Minibinder variants against tubulin-specific chaperone A

The target is tubulin-specific chaperone A from Portuninae.

Target sequence: MSVWFVLLVEKILSSEASCTFPQLQPAKNMSETRLKQLRIKTGVLKRCCKELISYQKEAEQIQEKIKKMQDEGQEVYYIKKQDLLLQETQNVIPDCQKRFNSAFQDLKTLVDEDKSLEESEEYQAASASLQDTSSHVTA

Starting binder sequence: GPAERARRLMTGAFVRFIEAALEILERVGDPEEALRLRLEAARRIREELRAATGGDEAAIREFDRNVDLLFYDIEQ

Predicted structure:
Amino acid sequence: MSVWFVLLVEKILSSEASCTFPQLQPAKNMSETRLKQLRIKTGVLKRCCKELISYQKEAEQIQEKIKKMQDEGQEVYYIKKQDLLLQETQNVIPDCQKRFNSAFQDLKTLVDEDKSLEESEEYQAASASLQDTSSHVTA
Amino acid sequence: GPAERARRLMTGAFVRFIEAALEILERVGDPEEALRLRLEAARRIREELRAATGGDEAAIREFDRNVDLLFYDIEQ
């Protein structure tokens, strides 16, 4: 077993990687904790948005491939297999949309609550991410 | 009990994700493709965990939290 693998597993299985009740004593680093939350949630939002766009684009590409196969007169069996792949991709999108919407709301809540951090790079990056991804939010 | 079982299943799912993420790190040089593959791995493992726990949303949230922290650590 690789030494790097063992060290990575131990780091991740530490209390920092688990969902435990952290005892941050003292609480005097609340600003740094909130800045870290902003960085983490901004990353989550960006990744969820990229994931959503990627599946939407994949579905569009499969639809285009099916149309091309139909125009070329390819056998129905092969077109049907592509249609099943399209259905699978389309079935993933609602859950991805839900997770993106949740990530957007979570970050928006942090930004609205922590106006004292408006000068920080983290706050500004979070605000920009909310603006850049807002068009992908659904009701 | 049921909570202990859900925690064990969540932990197993996260270990599987770590293994997948390491394989992608070793095999995929393009950062954008590696990210795409890691996101896909997380999604598939999450669905397996959802099925194994009967839709235990607390286990899913804990899995997602751990995955989000790993992504953050990778990006640092």

All structures and binding changes described here are computed by a model, not measured.

1. What does Leu35Val do in the binder's second helix? Prediction: binding is greatly reduced, so the starting design remains the parent sequence. Leu35 rests against target Arg47 and Lys50. The shorter valine may reach them less well, but the variant cannot be placed reliably on the target, leaving the cause uncertain.

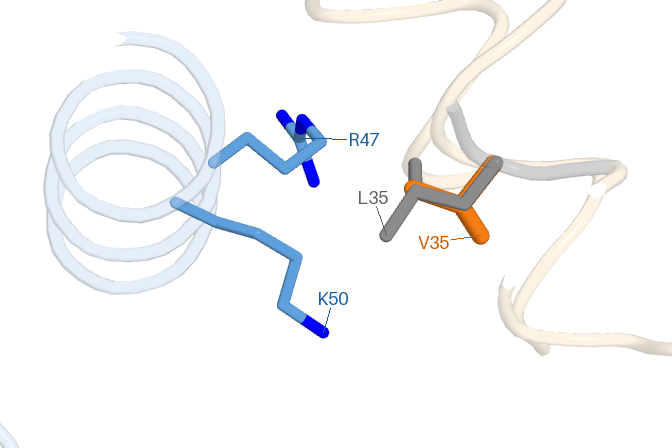
Leu35Val overlaid on the parent's pose, with the old side chain gray, the new one orange, and target Arg47 and Lys50 blue. Each close-up shows one of several predicted models, with close polar atoms joined by dashes; the discussion ignores those that don't recur across predictions.

2. How does Leu22Glu, in the first helix, fare? Prediction: it comes out far ahead and becomes the parent sequence. Leucine touches target Phe5 and Leu8; glutamate meets Met1, Ser2 and Phe5, hydrogen bonding to Ser2 and its backbone. These polar bonds plausibly anchor the target's N-terminus, although the whole binder also shifts, bringing its Phe14 against target Leu13.

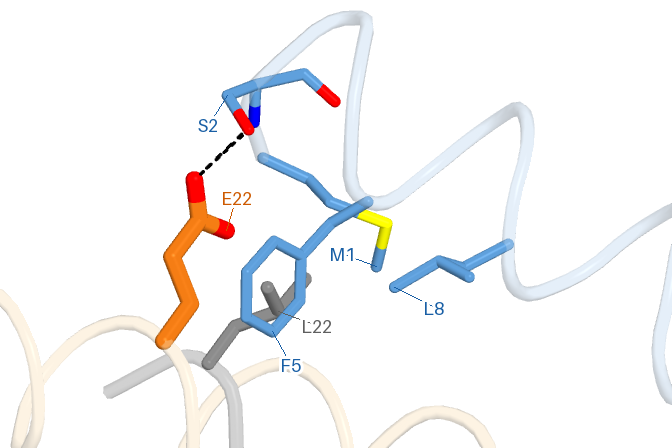
Leu22Glu with target Met1, Ser2, Phe5 and Leu8.

3. What follows from Glu22Phe/Tyr72Phe, in the first and third helices? Prediction: the variant falls far behind the parent sequence. The phenylalanines keep some packing, but position 22 loses its hydrogen bonds to target Ser2, position 72 loses its bond to target Arg39, and the pose shifts. The missing polar groups probably matter, though neither mutation can be blamed alone.

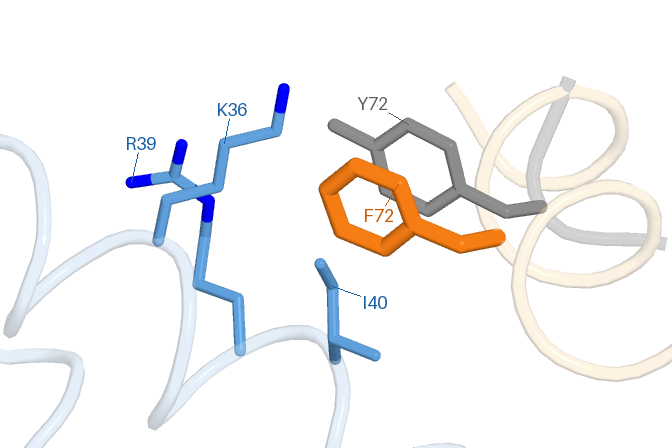
Tyr72Phe with target Lys36, Arg39 and Ile40.

4. What about Ile18Ala/Arg65Asp, in the same two helices? Prediction: binding is sharply reduced, and the pair is dropped. In the parent sequence, Ile18 contacts target Met1, Phe5 and Val9, while Arg65 lies against target Glu16. Aspartate could repel that glutamate, but with two mutations and no dependable pose, this is conjecture.

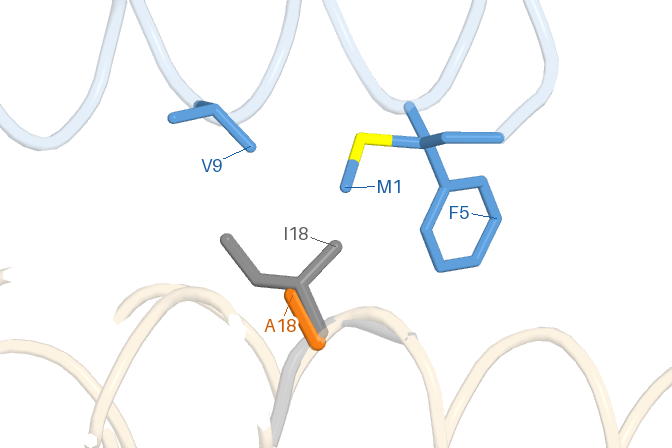
Ile18Ala overlaid on the parent's pose, with target Met1, Phe5 and Val9.

5. How does the second helix respond to Arg36Leu/Glu40Lys? Prediction: binding is improved, and both mutations are carried forward. Neither original residue holds a steady contact. Now Leu36 meets target Ser54, and Lys40 lies against target Tyr55 and forms a salt bridge with Glu58. Binder Arg43 gains bridges to target Glu51 and Asp95, while binder Arg50 loses its own to Asp95. Added packing and charge pairing may both contribute.

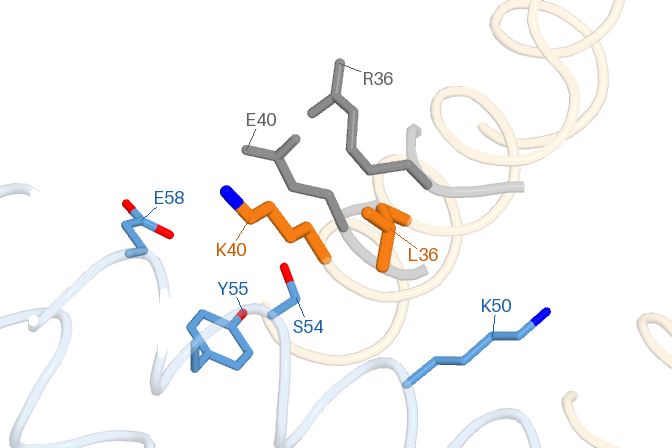
Arg36Leu/Glu40Lys with target Lys50, Ser54, Tyr55 and Glu58.

6. What is the effect of Ile18Met? Prediction: binding is essentially unchanged, and the parent sequence stays. Methionine still touches target Phe5 and Val9 and trades Met1 for Leu8, apparently an even exchange of hydrophobic contacts.

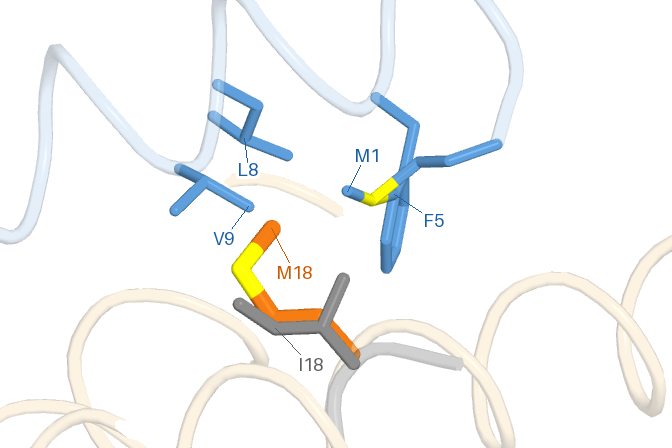
Ile18Met with target Met1, Phe5, Leu8 and Val9.

7. How does Ile18Ala fare alone? Prediction: it comes out ahead and joins the parent sequence. Alanine only grazes isoleucine's target partners, Met1, Phe5 and Val9, yet binder Thr11, Phe14 and Glu19 gain contacts with target Leu13, Val9 and Met1, respectively. A small side chain may let the helix settle closer. This casts suspicion on Arg65Asp in variant 4, although the parent sequence there differs.

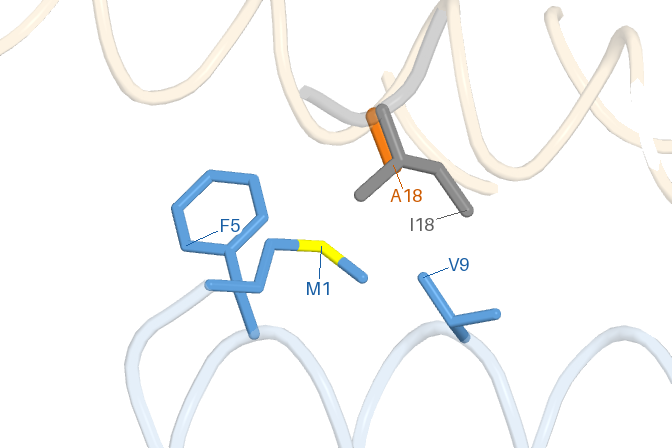
Ile18Ala with target Met1, Phe5 and Val9.

8. What happens with Arg65Ala? Prediction: the variant is about level with the parent sequence and is not kept. Arginine's hydrogen bond to target Ser15 and its contact with Glu16 both disappear, suggesting that they contribute little.

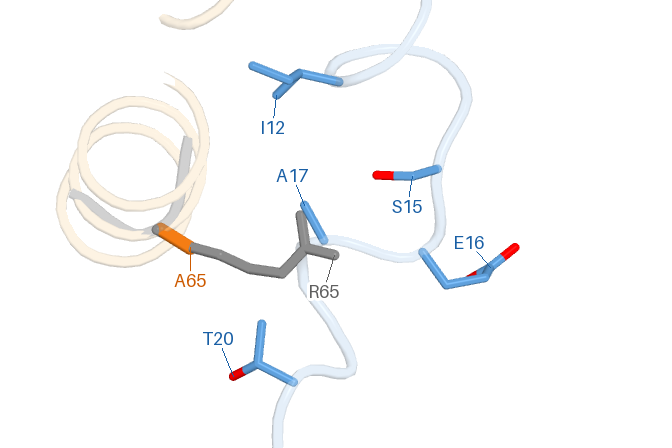
Arg65Ala with target Ile12, Ser15, Glu16, Ala17 and Thr20.

9. And Glu62Gln/Arg65Ala, both in the third helix? Prediction: binding is about unchanged, so neither is retained. Gln62 reaches target Glu16, where glutamate has no lasting contact, while Ala65 again gives up target Ser15 and Glu16. Removing a negative charge near Glu16 seems to offer no clear benefit.

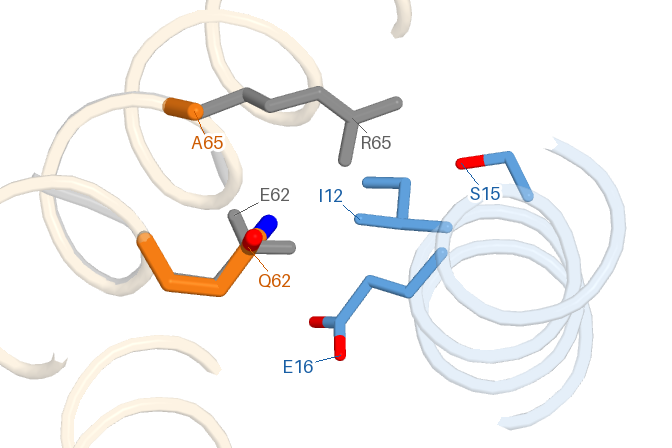
Glu62Gln/Arg65Ala with target Ile12, Ser15 and Glu16.

10. What does Arg65Gly do? Prediction: binding stays about the same, and the parent sequence stands. The contacts with target Ser15 and Glu16 vanish again. Even glycine, which tends to loosen helices, is tolerated, so this side chain appears dispensable.

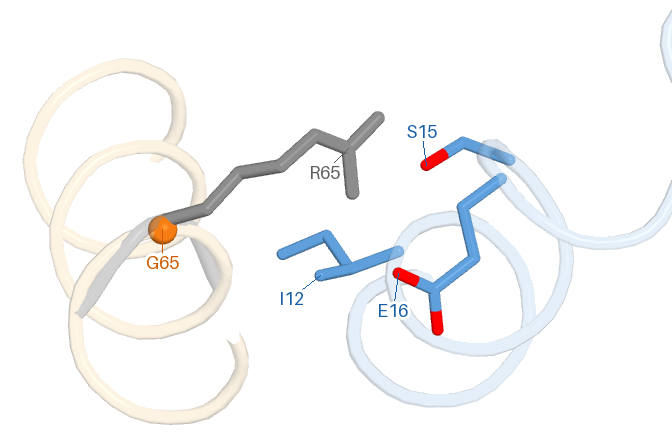
Arg65Gly with target Ile12, Ser15 and Glu16.

11. How does Leu70Phe, in the third helix, compare? Prediction: it comes out roughly even, and leucine stays. Both side chains sit against target Phe5, Leu8 and Ile12, so this hydrophobic patch seems to accept a ring without rewarding it.

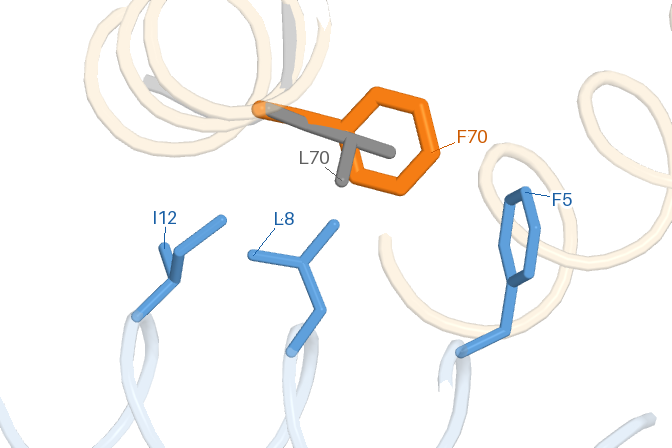
Leu70Phe with target Phe5, Leu8 and Ile12.

12. What results from Tyr72Val/Asp73Tyr, further along that helix? Prediction: binding is reduced, and the pair is set aside. Val72 keeps target Ile40 but loses Lys36 and Arg39, including the hydrogen bond to Arg39. Tyr73 keeps target Leu8 and adds Ile12, but forfeits aspartate's salt bridge to Lys11. Either polar loss could explain the decline.

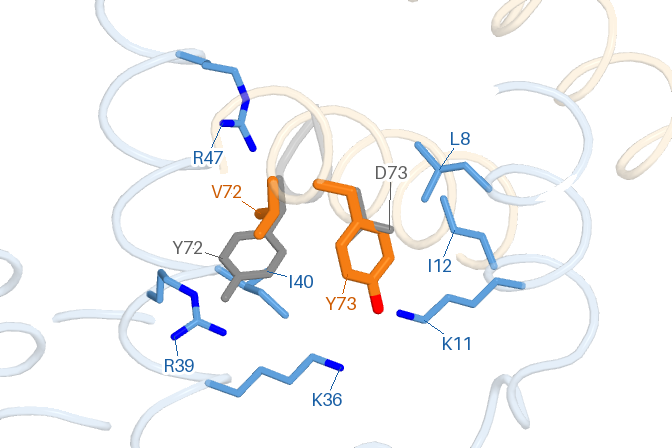
Tyr72Val/Asp73Tyr with target Leu8, Lys11, Ile12, Lys36, Arg39, Ile40 and Arg47.

13. Where does Leu25Ile, in the first helix, rank? Prediction: it is about level and is not adopted. Isoleucine rests on target Phe5, which leucine only brushes, but the closer contact brings no evident advantage.

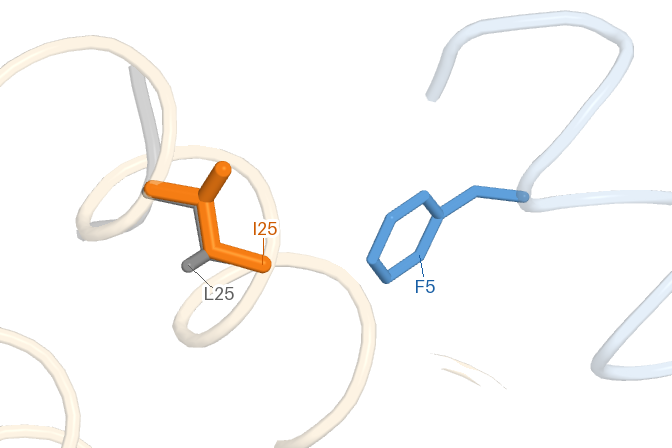
Leu25Ile with target Phe5.

14. What is the effect of Glu62Asn? Prediction: binding is effectively unchanged, and Glu62 remains. Glutamate has no steady partner and asparagine scarcely reaches target Glu16, consistent with a position at the edge of the interface.

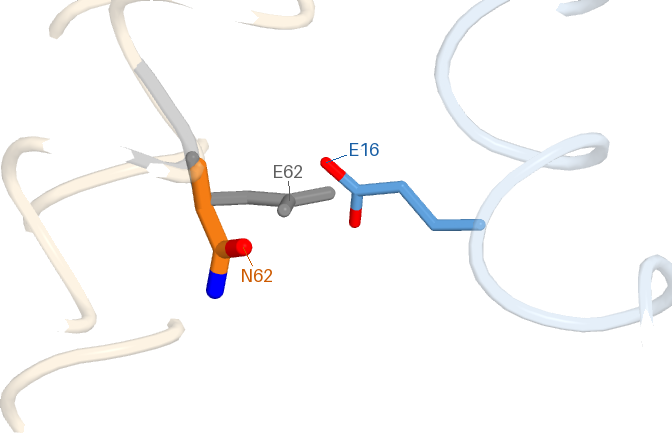
Glu62Asn with target Glu16.

15. How does Leu35Thr fare? Prediction: it comes out neither clearly ahead nor behind, so leucine is kept. Threonine preserves the contact with target Arg47, while binder Glu32 and Leu36 gain packing against target Lys50. Threonine resembles valine in shape, so size alone is unlikely to explain variant 1; polarity or the different parent sequence may matter.

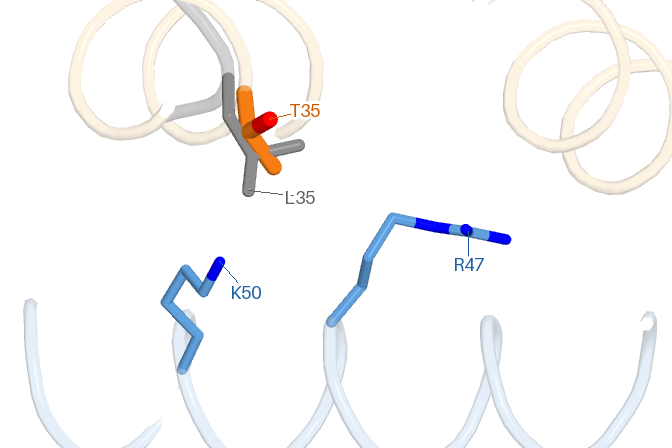
Leu35Thr with target Arg47 and Lys50.

16. What does Asp64Glu do in the third helix? Prediction: binding is about unchanged, and the parent sequence stays. Either acid forms a salt bridge with target Arg99, suggesting that length matters little here. A new bridge from binder Arg46 to target Asp95 makes no apparent difference.

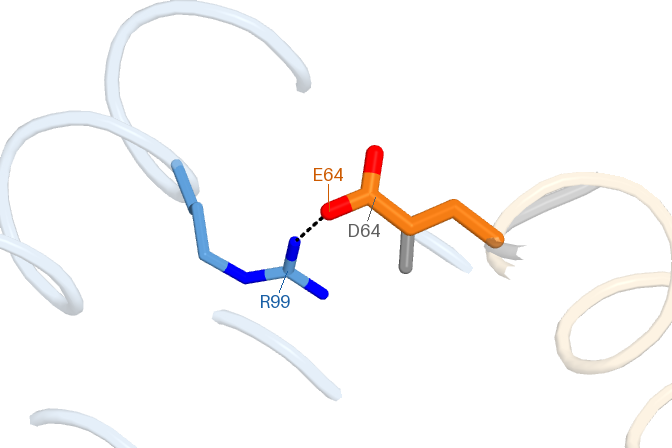
Asp64Glu with target Arg99.

The best design overall is variant 7, which carries Ile18Ala/Leu22Glu/Arg36Leu/Glu40Lys and comes out far ahead of the start in the prediction.

Its sequence: GPAERARRLMTGAFVRFAEAAEEILERVGDPEEALLLRLKAARRIREELRAATGGDEAAIREFDRNVDLLFYDIEQ

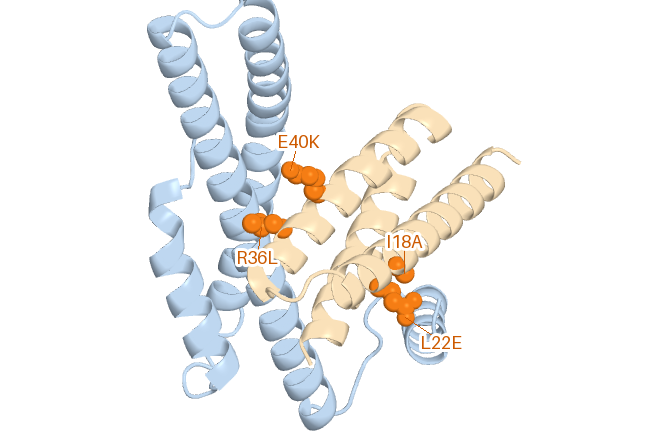
The final complex, with the target pale blue, the binder pale orange, and side chains that differ from the start as orange spheres.

The predictions favor a binder that covers the target's hydrophobic N-terminal helix and pairs with the polar groups around it. Binder Phe14, Leu69, Leu70 and Ile74 supply nonpolar packing across target Phe5, Leu8, Val9, Ile12 and Leu13. The clearest preferences are glutamate at binder position 22, hydrogen bonding to target Ser2, and a small alanine at 18.

On the target's more charged surface, the predictions favor binder Leu36 and Lys40 together, beside target Ser54 and Tyr55. Modelled salt bridges also join binder Glu32 to target Lys50, Arg43 to Glu51 and Asp95, Asp64 to Arg99, and Glu75 to Arg47, though their individual worth is untested. Binder positions 25, 62, 64 and 70 tolerate the conservative changes tried, and 65 tolerates losing its side chain.

The predictions argue against valine at binder position 35. With less certainty, because the mutations come in pairs, they also argue against aspartate at 65 and against giving up Tyr72's hydrogen bond to target Arg39 or Asp73's salt bridge to target Lys11.